# Building an Antibody Interface on a Strand Surface of an Aldolase

This antibody's target site poses a mixed chemical problem. Greasy side chains sit on neighboring strands, with acids, arginines and histidines around them and exposed backbone between. A good binder must cover the grease, pair with the charges and satisfy the backbone. The target is ketohydroxyglutarate aldolase from Actinomycetes. Every structure and effect described here is a model's prediction; none has been tested in the laboratory.

Target sequence: MTSPGERPVGWIVTVDEERTARLDEVVAELQAAGLRVNRVLTSLGMVHGRATEEQLEALRSVDGVVSVDREQEHRISPPDAEVQ

Starting antibody, heavy and light variable domains: VH: QVQLPESGPRLVKPSETLSLTCSVSGESIISSRYIFTWIRQHPGKGLEWIGNIFYNGRTSYSPSLKTRLTISIDTSKNQFYLRLNSATAADTAVYYCARIQFDFGPGGPPRLYDDVWGQGTTVTVSS VL: DIVMTQSPLSLPVTPGEPASISCRSSQSLLNIIEEEEGDWYLQKPGQSPQLLIYLESNRASGVPDRFSGSGSGTYFTLKISRVEAEDVGVYYCMQSIYDRLTFGQGTKVEIK

Modelled complex:
């Protein structure tokens, strides 16, 4: 889904410590908000997934979410090829 | 070039707290691309994972050490710490800090691997 | 929980000959939303461990192409096509499912 034009990027979602015992519920809500979940870091209470920038506020609004951090690409030092 | 020197007392008395510092240099510890970890190696033995910390302070601990273990981080000093309470001779080991890289390849889940290791510090628990 | 079992635990080698180390996970790598693959580390005598192979088959920076990794699921192999004297040390496999790291027992490679 990148049209009209926005491509998914990676996010690390930090979940409230009080919700980590029921992390599966928060994950389901993140998925409903548009996050394609890639990895759940269960003990850290963090969820990695992909979503568009337009979905960021929906992800932040999920009950139990403390923060949503954008992943930083490591493979290509500058992502210049992707801006074309 | 990122370096992760370990520091702290090399001799710890039984029942006291083993405390170590990992000082990260060459890069900010505040990063969504890295998790930081403590790993130890008993004399003549293999590697044993102790626990992880993310820059927001979240931790995961080895179940065998969890009741005695605290890992913490001070992002303003670019350091993270290991505290292991109630030390015994069984805690004698070389202690390493290391950096875990998130590999965010296109389309796939992130993978975790230790791409940078400290030089290690030997801690002896003895009277 | 996950146990990583390496074989052999001791591997005497002749320089110029191939060598192979295997690692088996007690739990299959999950393919739900994660693709976990084994990693390999080398600890040379007197040194800290260093990354050799990540994501099952990718060589870390500066690792010679005589090292290769393969496998999937619960079984992983590290191969050295032609062992050199500087390849001695202890090789560890590692798997990270969730945020827990589990190392194999180590395989000591030494020149016979």

Residues are numbered sequentially along each chain. On the target, I12, V37, L41, L44 and M46 supply the grease, E17, R39, R50 and E71 the charge. The starting antibody reached them with heavy-chain F54, R58, F102 and F104 and light-chain D99, among others. Each variant below is compared with the parent, the best design up to that point.

## Heavy-chain S32F, I35M and N56Y

In the parent, the S32 side chain hydrogen-bonded to the backbone of target R70, and N56 hydrogen-bonded to T14. I35 only grazed L41 and L44.

The triple variant was predicted to engage the target less strongly than the parent did, so the parent stayed. The model gave no reliable placement for the new side chains. One plausible reason is that phenylalanine cannot make the hydrogen bond serine made, but the three edits were not separated.

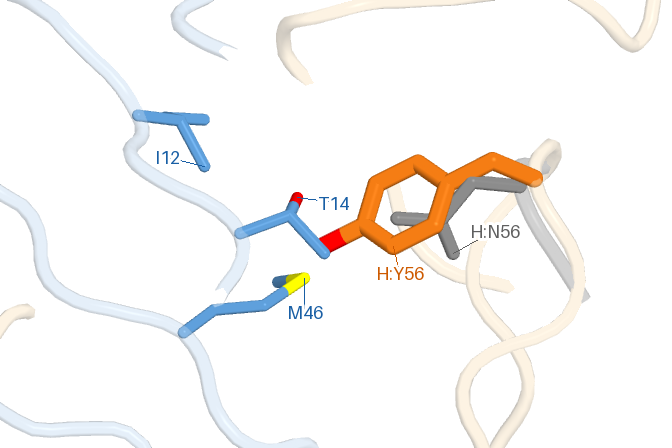
Heavy-chain N56Y laid onto the parent's pose, with the old side chain in gray, the new one in orange and target residues I12, T14 and M46 in blue. These views use one predicted model apiece and draw its polar contacts as dashes; the description keeps to bonds found in a majority of the models.

## Heavy-chain D103G with light-chain E37D

Heavy-chain D103 hydrogen-bonded to target H74 and packed against it. Light-chain E37 had no lasting contact.

The predicted consequence for complex formation was a gain, and this variant became the parent. The pose shifted. G103 merely skimmed H48, while light-chain D37 formed a salt bridge with target R39 and heavy-chain R33 formed one with E71. F102 now packed on H48, but N56 lost its bond to T14 and F104 its packing on I12 and E71. The new charge pairs probably outweighed those losses.

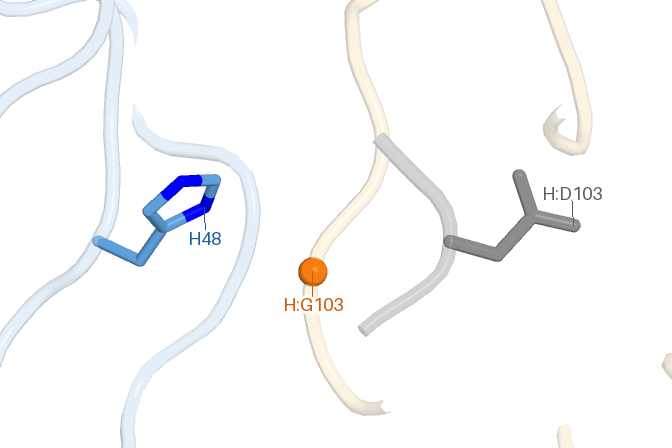
Heavy-chain D103G, with the old binder laid onto the new pose and target residue H48 shown.

## Heavy-chain R58G with light-chain Y98P

The R58 side chain hydrogen-bonded to the backbone of target V15, L44 and G45 and packed on E17 and L44. Light-chain Y98 only brushed T42.

This variant should bind the target far less tightly than the parent, according to the model, and it was dropped. Its pose was too uncertain to read contacts from. Glycine has no side chain with which to replace arginine's contacts, which likely explains much of the damage.

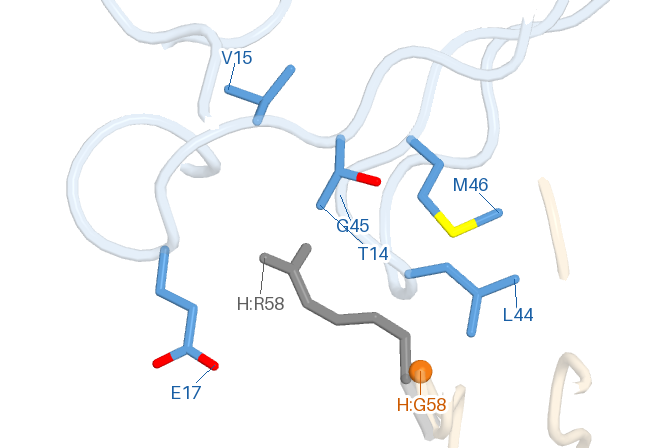
Heavy-chain R58G laid onto the parent's pose, near target residues T14, V15, E17, L44, G45 and M46.

## Heavy-chain I30A and F54Y with light-chain Y98E

F54 packed on target I12 and M46. I30 touched Q72 lightly, and light-chain Y98 still had only its slight contact with T42.

It would seem that these edits left predicted affinity about where it was, and the parent was kept. The pose moved, yet Y54 still packed on I12 and M46, presumably because tyrosine keeps the aromatic ring. A30 lost its touch, E98 skimmed R39, and R33 gained packing on Q72.

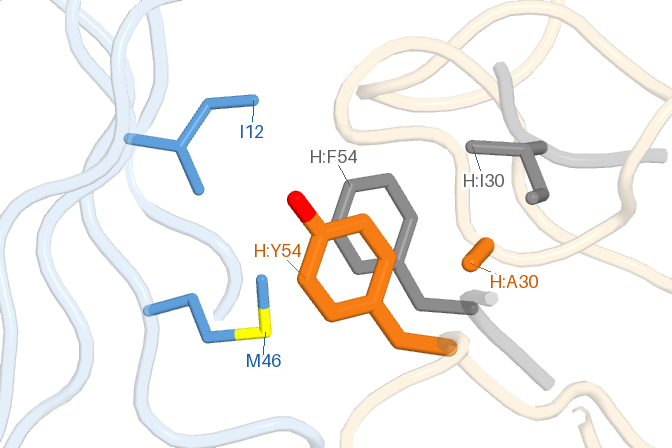
Heavy-chain F54Y and I30A, with target residues I12 and M46.

## Heavy-chain R58Q with light-chain Y98F

This pair revisited R58, with its bonds to the backbone of target V15, L44 and G45 and its packing on E17 and L44. Light-chain Y98 was again a marginal neighbor of T42.

The edits may render the binder less potent than the parent, by the model's estimate, and they were not carried forward. No trustworthy pose emerged. Glutamine is polar but shorter than arginine and uncharged, so it probably could not stand in for it beside E17.

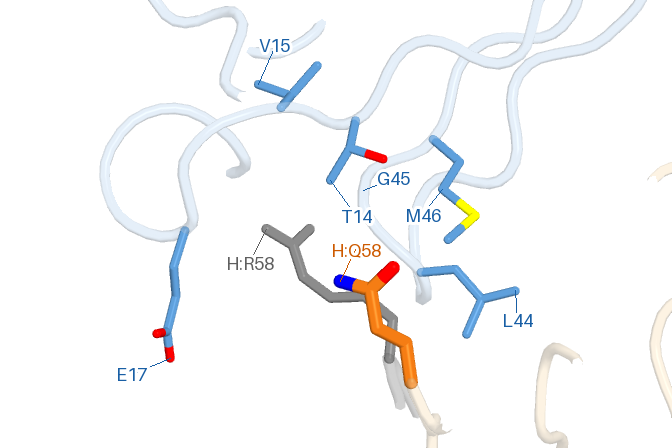
Heavy-chain R58Q, with target residues T14, V15, E17, L44, G45 and M46.

## Heavy-chain F54M with light-chain Y98L

F54 covered target I12 and M46, while light-chain Y98 grazed T42.

In the model, this variant engaged the target about as strongly as the parent did, and the parent stayed in place. M54 packed on L44 and M46 instead, and L98 packed on T42. Nearby, Y55 gained a hydrogen bond to D69 and N56 packed on M46. Methionine is also large and hydrophobic, which may be why the swap was tolerated.

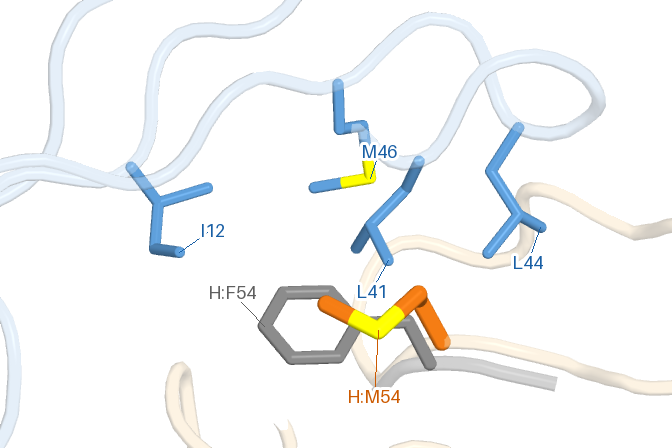
Heavy-chain F54M, with target residues I12, L41, L44 and M46.

## Heavy-chain N56E and G103E with light-chain D99T

The light-chain D99 side chain hydrogen-bonded to the backbone of target S43 and L44, and it packed on L41, S43 and L44. Heavy-chain N56 lightly touched T14 and M46, and G103 did the same to H48.

The predicted consequence for complex formation was a large loss, so the variant was set aside. The model could not place the new residues with confidence. Threonine lacks aspartate's charged group and may not have replaced its bonds, though the two added glutamates could also have done harm.

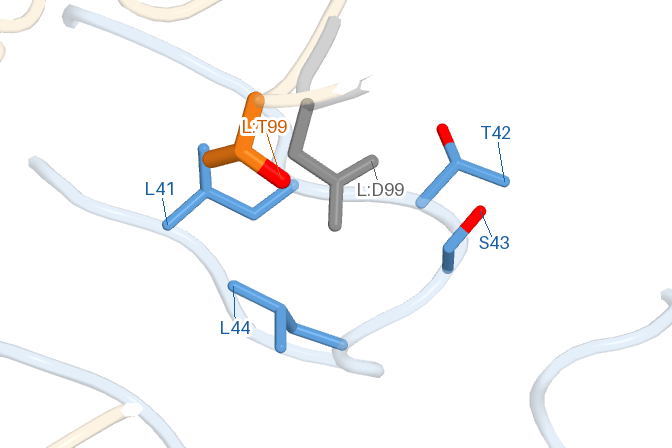
Light-chain D99T laid onto the parent's pose, near target residues L41, T42, S43 and L44.

## Heavy-chain F54T with light-chain I32V

F54 packed on target I12 and M46, and light-chain I32 packed on V37.

This variant should bind the target less tightly than the parent, by prediction, and it went no further. In a shifted pose, T54 packed on L44 and M46, but V32 had no lasting contact. L112 gained packing on H74, while R33 lost its salt bridge with E71 and R58 its bond to the backbone of G45. Both edits shrank a hydrophobic side chain, which probably weakened the greasy contact.

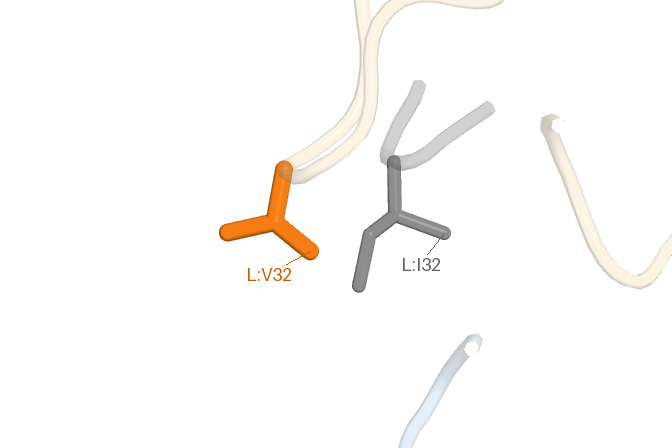
Light-chain I32V, with the old binder laid onto the new pose and no target residue close enough to be drawn.

## Heavy-chain S32N with light-chain I33V

In this parent, S32 packed on target E71, and its side chain hydrogen-bonded to the backbone of Q72. Light-chain I33 packed on N38.

It would seem that the pair left predicted affinity higher, and the variant became the new parent. The N32 side chain bonded to the backbone of both R70 and Q72, its own backbone bonded to Q72, and it packed on I12, E71 and Q72. V33 kept its packing on N38. R33 gained packing on Q72, while F102 lost H48. Asparagine's larger polar side chain likely helped it reach more partners than serine could.

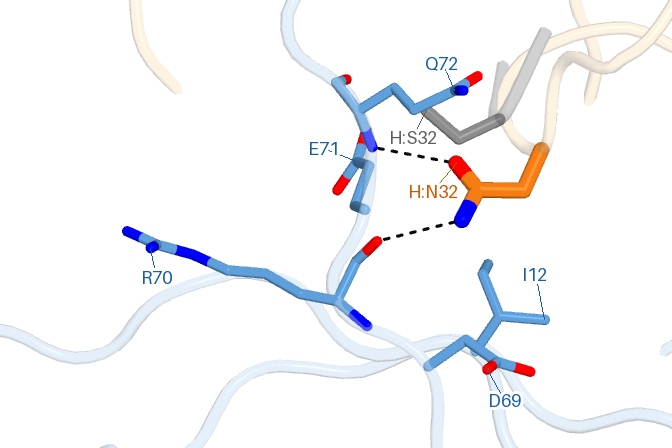
Heavy-chain S32N, with target residues I12, D69, R70, E71 and Q72.

## Heavy-chain S31N, R33N and L112Y

R33 formed a salt bridge with target E71 and packed on E71, Q72 and H74. S31 barely met Q72, and L112 had no steady contact.

Together the edits may render the binder more potent than the parent, the model suggests, and they were carried forward. N33 kept a hydrogen bond to E71 and packed on it, and N31 lightly touched Q72 and H74. Y112 now packed on R39 and L41, S60 on L44 and F102 on H48. The large aromatic ring of Y112 may have repaid the lost salt bridge, but no variant isolated it.

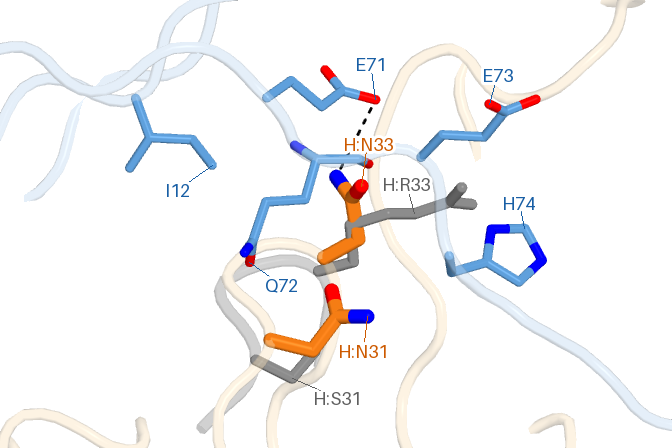
Heavy-chain R33N and S31N, with target residues I12, E71, Q72, E73 and H74.

## Heavy-chain F104Y and G108D

F104 packed on target G10, N38, H48, G49 and R50, and its backbone hydrogen-bonded to E71. G108 touched nothing steadily.

The variant was predicted to engage the target far less strongly than the parent did, so the parent stayed. The pose shifted. Y104 swapped its packing for a hydrogen bond to R39, and D108 skimmed R50. P110 lost N38, and Y112 lost both R39 and L41. Tyrosine's added hydroxyl may suit this packed spot poorly, though G108D could have contributed.

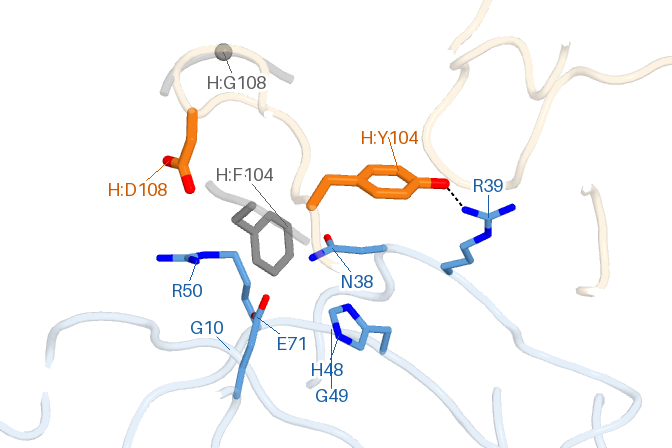
Heavy-chain F104Y and G108D, with target residues G10, N38, R39, H48, G49, R50 and E71.

## Heavy-chain F104W and Y112Q with light-chain D37E

F104 held the same broad set of contacts, Y112 packed on target R39 and L41, and light-chain D37 paired with R39.

The predicted consequence for complex formation was a loss, and the edits were not kept. W104 retained N38, H48 and the backbone bond to E71, but not G10, G49 or R50. E37 kept the salt bridge. Q112 lost its contacts, plausibly because glutamine has no aromatic ring. N33's bond to E71, S60's packing on L44 and P110's on N38 also went.

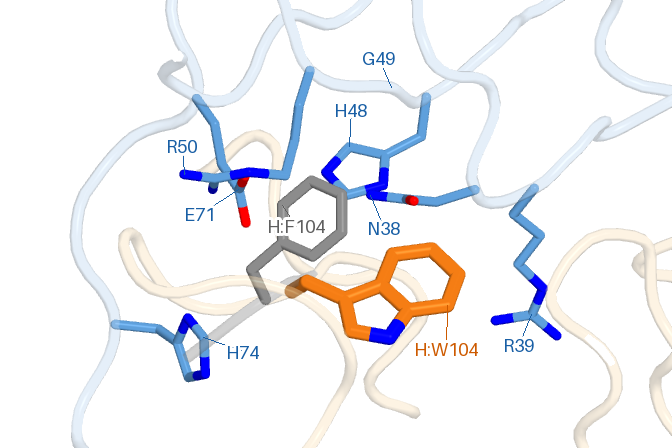
Heavy-chain F104W, with target residues N38, R39, H48, G49, R50, E71 and H74.

## Heavy-chain F104Y, G108D and P110Y

Here P110, which packed on target N38, changed alongside F104, with its wide packing and backbone bond to E71, and the contact-free G108.

This variant should bind the target far less tightly than the parent, in the model's view, and it was rejected. The pose moved again: Y104 packed on H74 alone, D108 brushed R50, and Y110 found no steady partner. F102 gained R39, but Y112 lost R39 and L41, and light-chain I97 lost its backbone bond to R39. As before, phenylalanine's purely hydrophobic ring seems the better match at 104.

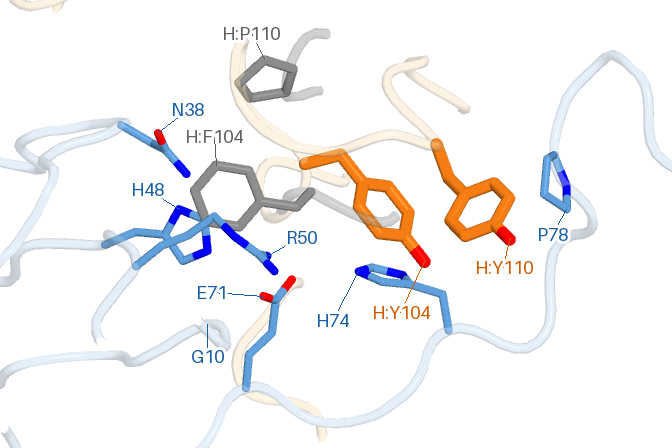
Heavy-chain F104Y and P110Y, with target residues G10, N38, H48, R50, E71, H74 and P78.

## Heavy-chain F54Y and R111E

In the current parent F54 packed on target M46 only, and R111 lightly touched H74.

It would seem that these edits left predicted affinity lower, and the parent was retained. Y54 still packed on M46, while E111 had no steady contact. F102 lost I12 and H48, and F104 lost G10. The contacts show what loosened but not which edit caused it.

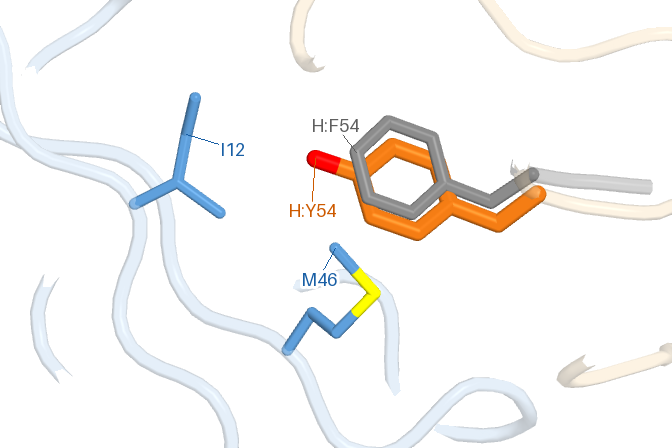
Heavy-chain F54Y, with target residues I12 and M46.

## Heavy-chain F54Y and P110Y

F54 again packed on target M46, and P110 on N38.

The pair may render the binder less potent than the parent, by prediction, and it was not adopted. Y54 kept M46, but Y110 made no steady contact. In the shifted pose F104 lost G10, H48 and G49. The bulk of tyrosine in place of compact proline may have disturbed this loop.

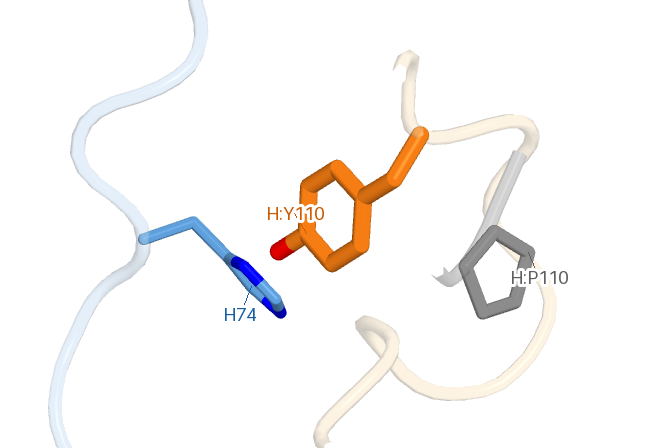
Heavy-chain P110Y, with the old binder laid onto the new pose and target residue H74 shown.

## The final design

The best design was therefore the variant that introduced heavy-chain S31N, R33N and L112Y. It also carries heavy-chain S32N and D103G and light-chain E37D and I33V. Its predicted binding is far stronger than the starting antibody's.

Final antibody, heavy and light variable domains: VH: QVQLPESGPRLVKPSETLSLTCSVSGESIINNNYIFTWIRQHPGKGLEWIGNIFYNGRTSYSPSLKTRLTISIDTSKNQFYLRLNSATAADTAVYYCARIQFGFGPGGPPRYYDDVWGQGTTVTVSS VL: DIVMTQSPLSLPVTPGEPASISCRSSQSLLNIVEEEDGDWYLQKPGQSPQLLIYLESNRASGVPDRFSGSGSGTYFTLKISRVEAEDVGVYYCMQSIYDRLTFGQGTKVEIK

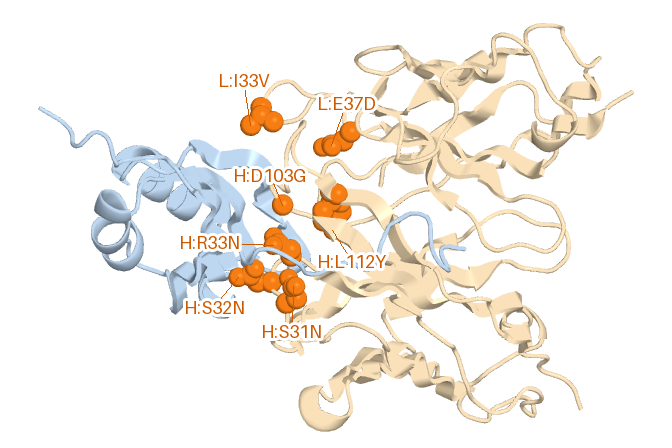
The whole final complex, with the target in pale blue, the binder in pale orange and the side chains that differ from the start as orange spheres.

## What this target wants from a binder

The predictions favor keeping arginine at heavy-chain 58, where it reaches the target's backbone and E17. Both replacements did worse, and their shared partner position, light-chain 98, tolerated other changes. They also favor phenylalanine at heavy-chain 104; tyrosine and tryptophan appeared only in weaker variants, though always with other edits.

Heavy-chain 54 wants a sizable hydrophobic side chain over M46. Methionine looked equivalent, tyrosine gave mixed results in company, and threonine came with a loss. Asparagine at heavy-chain 32 suits the backbone at R70 and Q72, and an aromatic at 112 suits R39 and L41. An acid at light-chain 37 can pair with R39.

The model gives reason to avoid tyrosine in place of P110, and to be wary of losing light-chain D99 or adding acids at heavy-chain 56, 103, 108 or 111. Those last cautions are tentative, because each such edit was tried only alongside others.